# Editing a minibinder against an EVE domain-containing protein

The target is an EVE domain-containing protein.

Target sequence: MNHWLMKSEPDAFSIDDLKRKKREAWDGVRNYQARNFMRDGMRVGDPVFFYHSNCAVPGIVGIAEVATDAYPDPSQFDPKSRYFDPGSSRDKPRWMLVDVKFVKKLKRTISLDELKNDPALADMPLLRKGNRLSVMPVDAAHWKYILALE

Starting binder sequence: QLSKAEKYLVEIAEQFIGLSASNPKEKAEYRKMAKEVLSYIKKGEKEKAFELLKSFQEEQRKAGELEKMGLTDEDLRNVVEDAARLSQ

Modelled complex:
């Protein structure tokens, strides 16, 4: 079982939106490494930290779960989508996604500032200088530790 | 100031190690690689551009943490095509 963190801007799609919809296709990923995590690393049932980014209080706000195997992101084929890729094709799709489903909203935001100031989390990928990934692995030990901070 | 194609190639290089870094030495190395790749593309030597990207990824990933989840040869060929398109 692998553990993940996935970033979303709450103005675009929040933990409350996921709670209301129950399930969402995680489309629009156009970073090769993030795609590789979804395509090659994720399995149905893997737990996910839902992370709010680019907002007043960025941090972990909820838990989701990988709901599907990876499949082609349909937005890559739509010329009207901002995620359109003219070099991709249905027989050799470049971009993959998974669905995620809602599990819970945390009692509080575990903020980025709190995570940065915790020496037990110092080598967590989220906190690495220069990390721009919106999808990344979380070590099982870090996962357990962060859940206890709730 | 970097062209669109150079910026794209620098961003791709950051993905070779899986967890990107942005210190000045690494950035300079990525920019040098990007210029060399684009030089081959502009000469119509896309296979040499691909080979340069492939060898650069192999060197970076021997030093990195996520060696098994690199960009495939197909991904790197797509990168060359996208960089060519961006350089027009």
């Amino acid at each position: 079982m692998n553990h993940w963190l996935m970033k979303s801007e709450p103005d675009a799609f929040s933990i409350d939106d996921l709670k209301r919809k129950k399930r969402e296709a995680w489309d629009g990923v156009r970073n090769y490494q993030a795609r590789n995590f979804m395509r090659d690393g994720m399995r149905v049932g893997d737990p996910v930290f839902f992370y709010h980014s680019n907002c007043a209080v960025p941090g972990i706000v909820g838990i989701a779960e990988v709901a599907t195997d990876a499949y082609p992101d349909p937005s890559q084929f739509d010329p009207k989508s901002r995620y359109f890729d003219p070099g991709s094709s249905r027989d050799k799709p470049r971009w993959m996604l998974v669905d995620v489903k809602f599990v819970k909203k945390l009692k509080r935001t575990i903020s980025l500032d709190e995570l940065k100031n915790d020496p037990a989390l110092a080598d967590m990928p989220l906190l690495r200088k220069g990390n721009r990934l919106s999808v990344m692995p979380v070590d099982a030990a870090h996962w357990k530790y962060i859940l206890a901070l709730e | 100031q970097l062209s669109k194609a150079e910026k794209y190639l620098v961003e791709i290089a950051e993905q070779f190690i899986g967890l990107s870094a942005s210190n000045p030495k690494e950035k300079a190395e990525y920019r040098k690689m990007a210029k060399e790749v684009l030089s081959y593309i502009k000469k119509g030597e896309k296979e040499k551009a691909f080979e340069l990207l492939k060898s650069f990824q192999e060197e970076q990933r021997k030093a990195g943490e996520l060696e098994k989840m690199g960009l495939t040869d197909e991904d790197l060929r797509n990168v060359v095509e996208d960089a060519a398109r961006l350089s027009q």

Every structure and binding effect described here is a computed prediction, however plausible, and none has been measured.

## Round 1: E74D

With E74D, in the binder's helix 4, predicted affinity rises. Both acids form a salt bridge with the target's K92, while an unfavorable approach between binder R85 and target R94 disappears. The shorter side chain may seat the helix more comfortably. This design becomes the incumbent, the best so far and the base for further edits.

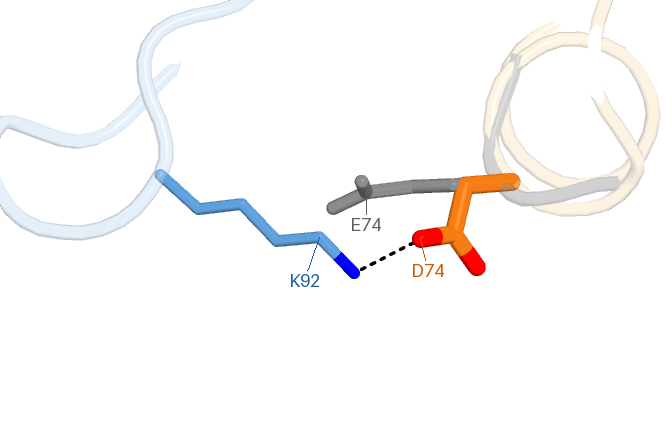
E74D beside target K92, with the old side chain gray, the new one orange and target residues blue. Here and below, any dashes link polar atoms that lie close in one sampled model; the description keeps to bonds found in a majority of the models.

## Round 2: S20E, R61M, G64F

Together, S20E, R61M and G64F leave predicted affinity about level. In the loop after helix 1, E20 lies against target G130 and R132 and forms a backbone hydrogen bond with G130, while binder G18 forms one with R132. However, binder M69 loses touch with target N36, and the two helix 3 edits make no lasting contact. The incumbent stays.

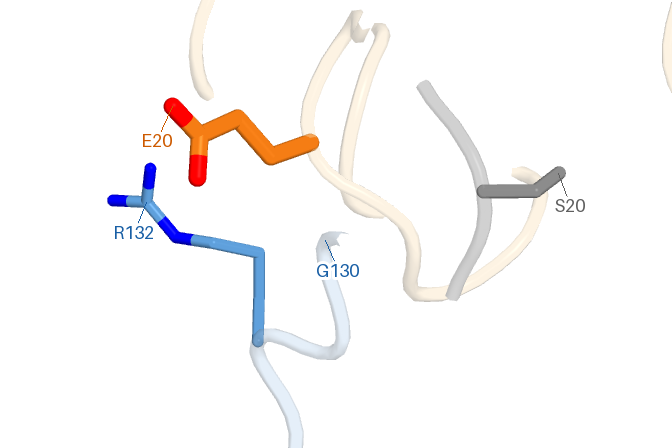
S20E with target G130 and R132, the old binder overlaid on the new pose.

## Round 3: E11D, S20E, G64F

The combination of E11D, S20E and G64F is superior by the score. In helix 1, E11 had no stable partner, but D11 forms a salt bridge and a backbone hydrogen bond with target R132. Binder E14, G18 and E20 also gather around that arginine, and binder L71 reaches target Q33. Comparison with round 2 points toward D11, although dropping R61M could also matter. All three edits carry forward.

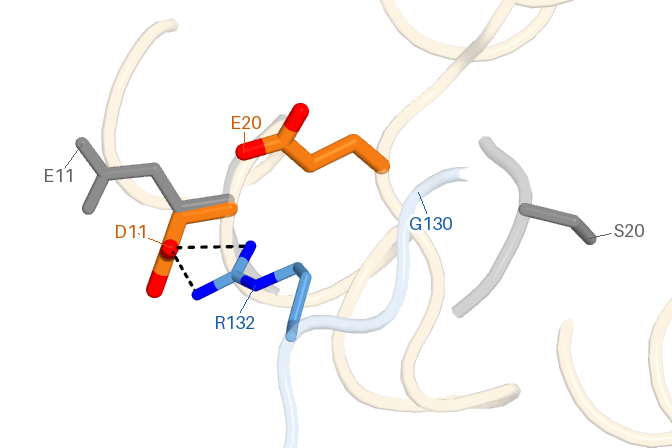
S20E and E11D with target G130 and R132, the old binder overlaid on the new pose.

## Round 4: D11R, Q15I, D74F

Predicted affinity falls sharply with D11R, Q15I and D74F. The variant cannot be placed reliably, so only the old contacts offer clues. D11R puts a positive charge where an acid met target R132, Q15I removes the amide that bonded to the backbone of target Y32, and D74F removes an acid near target K92. Their separate costs are unknown, and the incumbent stands.

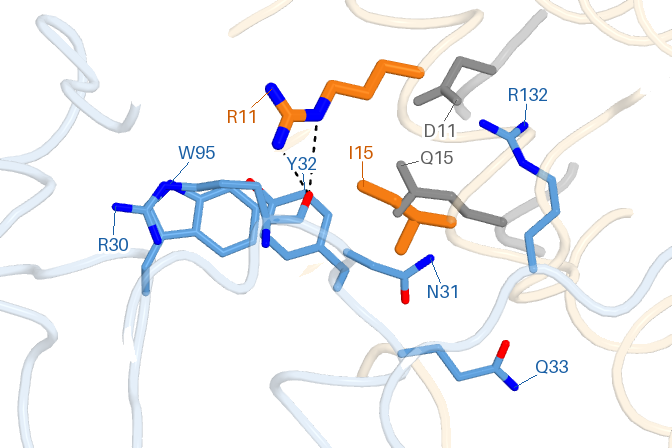
Q15I and D11R with target R30, N31, Y32, Q33, W95 and R132.

## Round 5: E20H, D75I, V79N

A variant carrying E20H, D75I and V79N is predicted to bind far more weakly, and its placement is uncertain. In the incumbent, helix 4 residues D75 and V79 rest against target Y32, D75 pairs with target R35, and E20 lies along target R132. Losing two acids and making a hydrophobic contact polar could all contribute. None is kept.

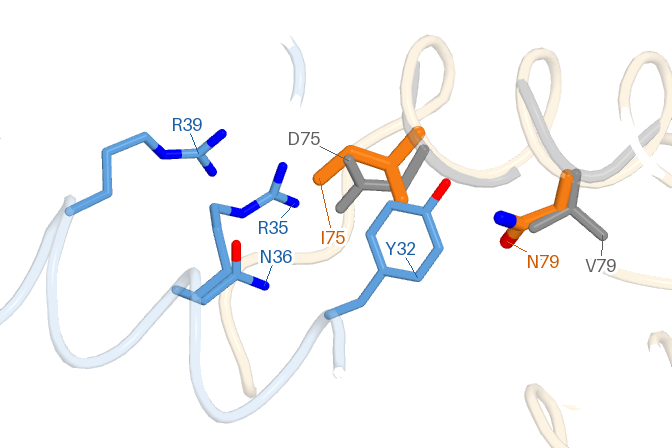
D75I and V79N with target Y32, R35, N36 and R39, the variant overlaid on the earlier pose.

## Round 6: R85M

R85M makes no appreciable difference to the score. In helix 4, R85 sits near the target's similarly positive R94, whereas methionine finds no regular partner. That apparent repulsion seems to cost little, and the incumbent keeps R85.

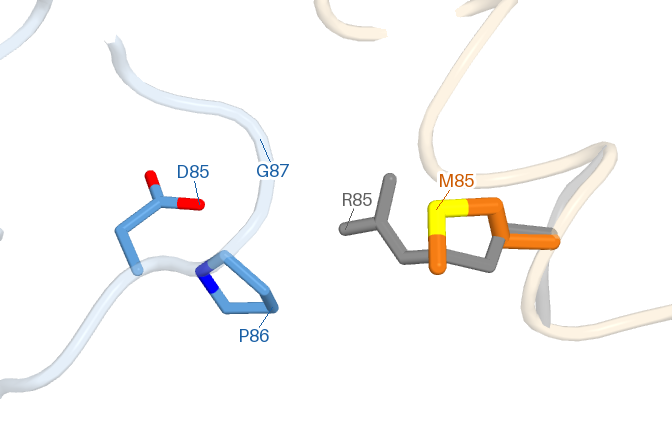
R85M near target D85, P86 and G87.

## Round 7: E14K

After E14K, predicted affinity falls. The lysine in helix 1 still lies against target R132 but cannot form the glutamate's salt bridge. Binder E20 picks up a bridge to R132, apparently without making up for the charge reversal, and binder L71 leaves target Q33. E14 stays.

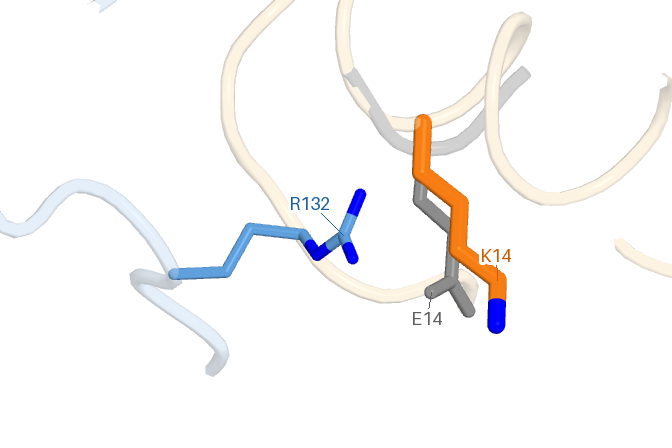
E14K beside target R132.

## Round 8: E14D

E14D is inferior by the score. Aspartate keeps both the close contact and the salt bridge with target R132, yet binder V79 loses target Y32. Charge alone therefore seems insufficient: glutamate's extra reach may let the binder hold R132 and Y32 together. The incumbent is unchanged.

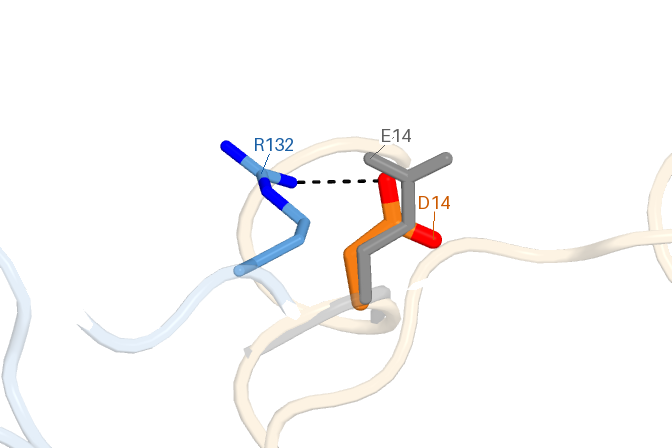
E14D beside target R132.

## Round 9: E14V, D75E, V79T

Combining E14V, D75E and V79T makes predicted affinity fall steeply, and no dependable complex emerges. Valine cannot replace E14's salt bridge to target R132. The other edits lengthen the acid serving target R35 and put a hydroxyl beside target Y32. Even conservative edits may disturb a snug site, but none is isolated here, and all are dropped.

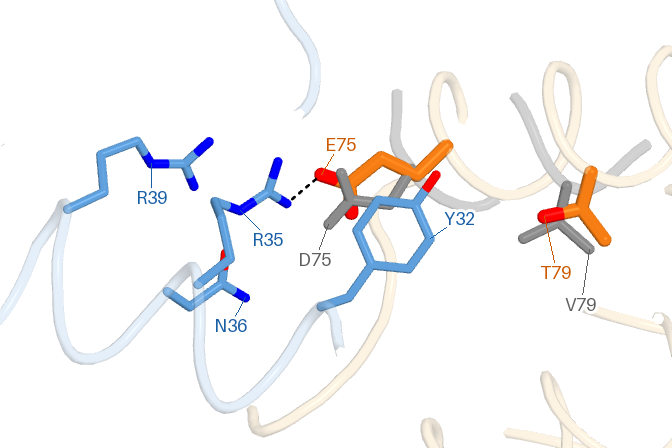
D75E and V79T with target Y32, R35, N36 and R39.

## Round 10: L66G, M69S, N78D

The score is essentially unmoved by L66G, M69S and N78D. In the loop before helix 4, G66 gives up a marginal contact with target R128, which binder F64 now meets. S69 makes a backbone hydrogen bond to target Q33 and touches target F37, while binder L71 loses Q33. In helix 4, D78 adds a salt bridge to target R94. Gains and losses may cancel, and the incumbent remains.

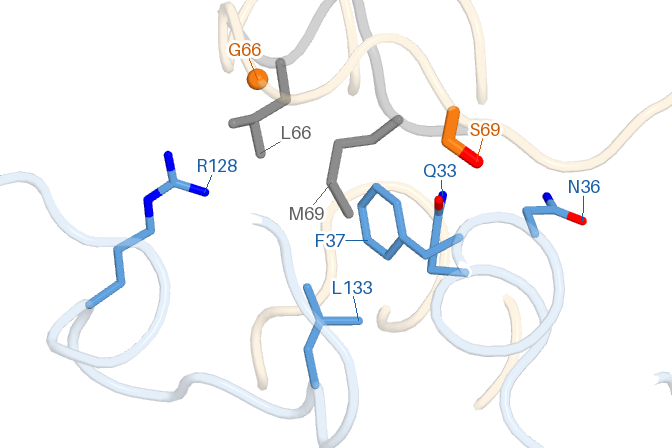
M69S and L66G with target Q33, N36, F37, R128 and L133.

## Round 11: D11L, R85K

With D11L and R85K, the binder is predicted to bind more weakly. L11 only grazes target R132, losing the aspartate's salt bridge and hydrogen bond, and K85 just brushes target G87. Binder E14 fits less closely against R132, and binder Q15 and L71 lose contacts with target Q33. Since position 85 tolerated methionine, D11L is the likelier cause. Neither edit is kept.

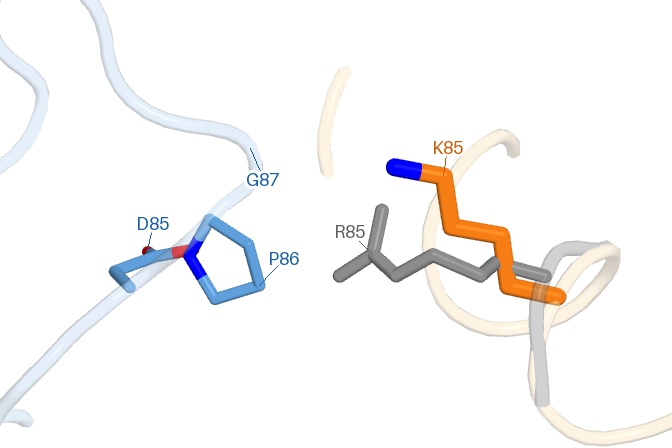
R85K near target D85, P86 and G87.

## Round 12: D75G

D75G alone is far inferior by the score. Glycine loses both the salt bridge with target R35 and the contact with target Y32, and it may also loosen helix 4. The binder settles differently, with V79 leaving target Y32 and Q15 and L71 losing contacts with target Q33. D75 appears to be an anchor, and it stays.

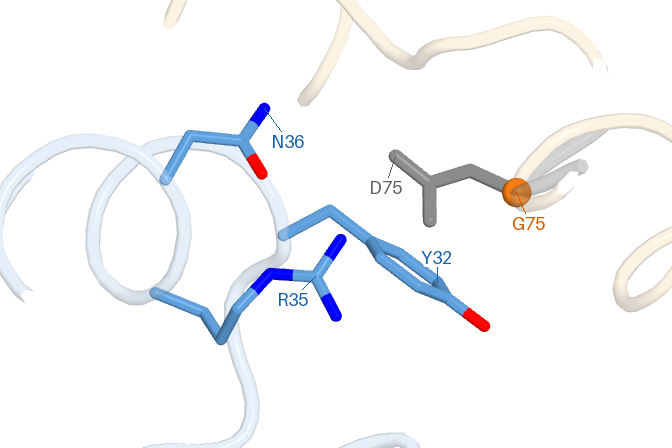
D75G with target Y32, R35 and N36.

## Round 13: D82F

Predicted affinity drops a long way with D82F. In helix 4, D82 forms a salt bridge with target R94 despite lying near the target's acidic D85. Phenylalanine gives up that bridge without settling against anything, and binder L71 loses target Q33. The attraction seems to outweigh the nearby repulsion, so D82 is retained.

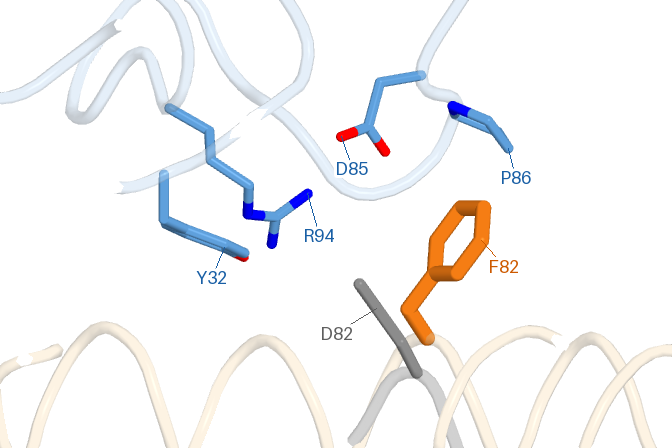
D82F with target Y32, D85, P86 and R94.

## Round 14: D82Y

The D82Y variant is predicted to bind much more weakly. Tyrosine also loses the bridge to target R94, and its hydroxyl finds no substitute. Binder L71 again leaves target Q33, and separating binder R85 from R94 brings no rescue. This charged patch appears to suit a small acid better than a ring. The incumbent holds.

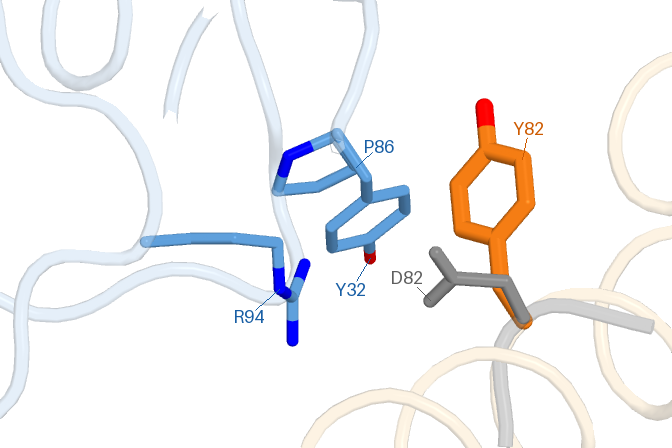
D82Y with target Y32, P86 and R94.

## Round 15: G18Q, M69N

Two loop edits, G18Q and M69N, produce a virtual tie by the score. Q18 keeps the backbone bond with target R132, hydrogen-bonds to target N31 and touches target Q33 and L133. N69 bonds to target Q33 and N36 and meets F37, while binder L71 loses Q33. The added contacts bring no clear benefit, perhaps because polar groups must shed water to make them. Both edits are set aside.

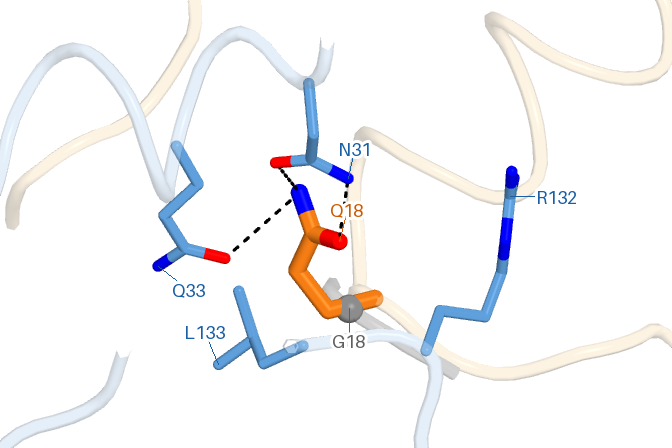
G18Q with target N31, Q33, R132 and L133.

## Round 16: M69G, G70P

The pair M69G and G70P is predicted to bind more tightly. G69 relinquishes methionine's contact with target Q33, while P70 rests against Q33 and keeps the backbone hydrogen bond to target N36. Backbone bonds to Q33 from binder positions 15 and 70 disappear, as does L71's contact with it. The contacts alone do not explain the gain, but proline may stiffen the loop while glycine permits the turn. Both edits enter the incumbent.

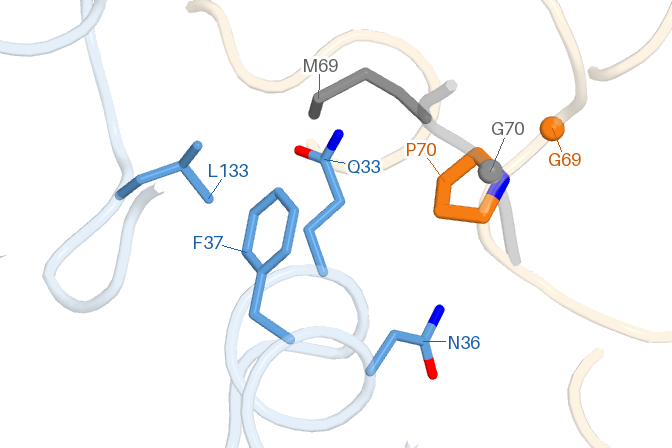
G70P and M69G with target Q33, N36, F37 and L133.

## Round 17: E14D, N78E

When E14D accompanies N78E, predicted affinity falls. E78 gains a salt bridge with target R94 and a hydrogen bond to target Y32, but D14 no longer engages target R132. The binder moves: Q15 lies against target Y32 and L19 reaches target F37, while D11 and G18 lose their backbone bonds with R132. Weakening that cluster may outweigh the gains, consistent with round 8. The incumbent stays.

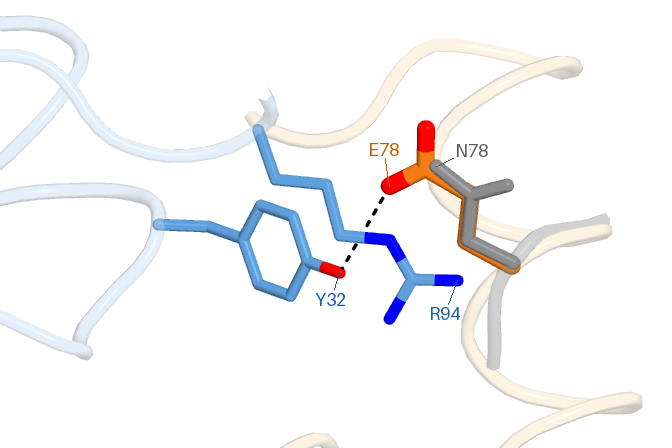
N78E with target Y32 and R94.

## Round 18: L19F, P70S, D82E

By the score, L19F, P70S and D82E together are much inferior. F19 extends its loop contact from target R128 to G130 and N131, and S70 adds a hydrogen bond to target Q33. However, E82 loses the bridge to target R94 while remaining near target D85, and binder D11 loses its backbone bond to target R132. The lost bridge echoes rounds 13 and 14, though removing proline may also matter. None is adopted.

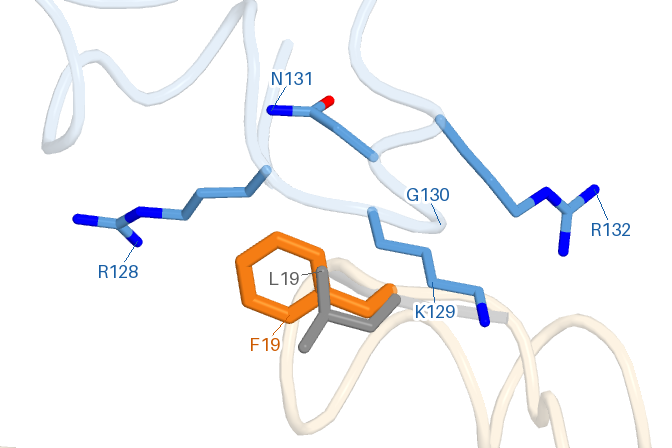
L19F with target R128, K129, G130, N131 and R132.

## The final design

The round 16 design is the best overall, combining E11D, S20E, G64F, M69G, G70P and E74D. It is far superior to the starting binder by the score, and its interface is modelled with confidence.

Final binder sequence: QLSKAEKYLVDIAEQFIGLEASNPKEKAEYRKMAKEVLSYIKKGEKEKAFELLKSFQEEQRKAFELEKGPLTDDDLRNVVEDAARLSQ

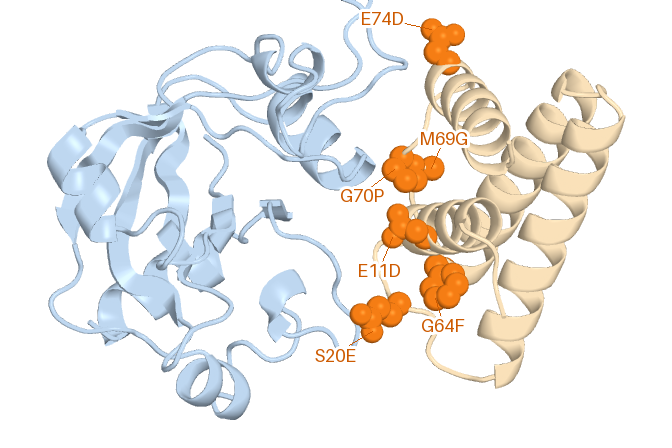
The final complex, with the target pale blue, the binder pale orange and side chains that differ from the start as orange spheres.

## What this target wants from a binder

The predictions favor acids of the right length facing the target's basic residues. Binder D11 and E14 pair with R132, D74 with K92, D75 with R35, and D82 with R94. Single edits give the clearest support for aspartate at 74, 75 and 82 and glutamate at 14.

Around target Y32, the favored design keeps hydrophobic I12, L71 and V79, with Q15 bonding to the tyrosine's backbone, although none of these was tested alone. Binder G18 and E20 supply backbone bonds to target R132 and G130, and the G69–P70 pair is favored beside target Q33 and N36. Position 85 appears more forgiving.

The predictions argue against a positive charge or a shorter acid at 14, glycine at 75, aromatic rings at 82 and, less directly, losing the acid at 11. Extra contacts elsewhere do not appear to repay the loss of these salt bridges.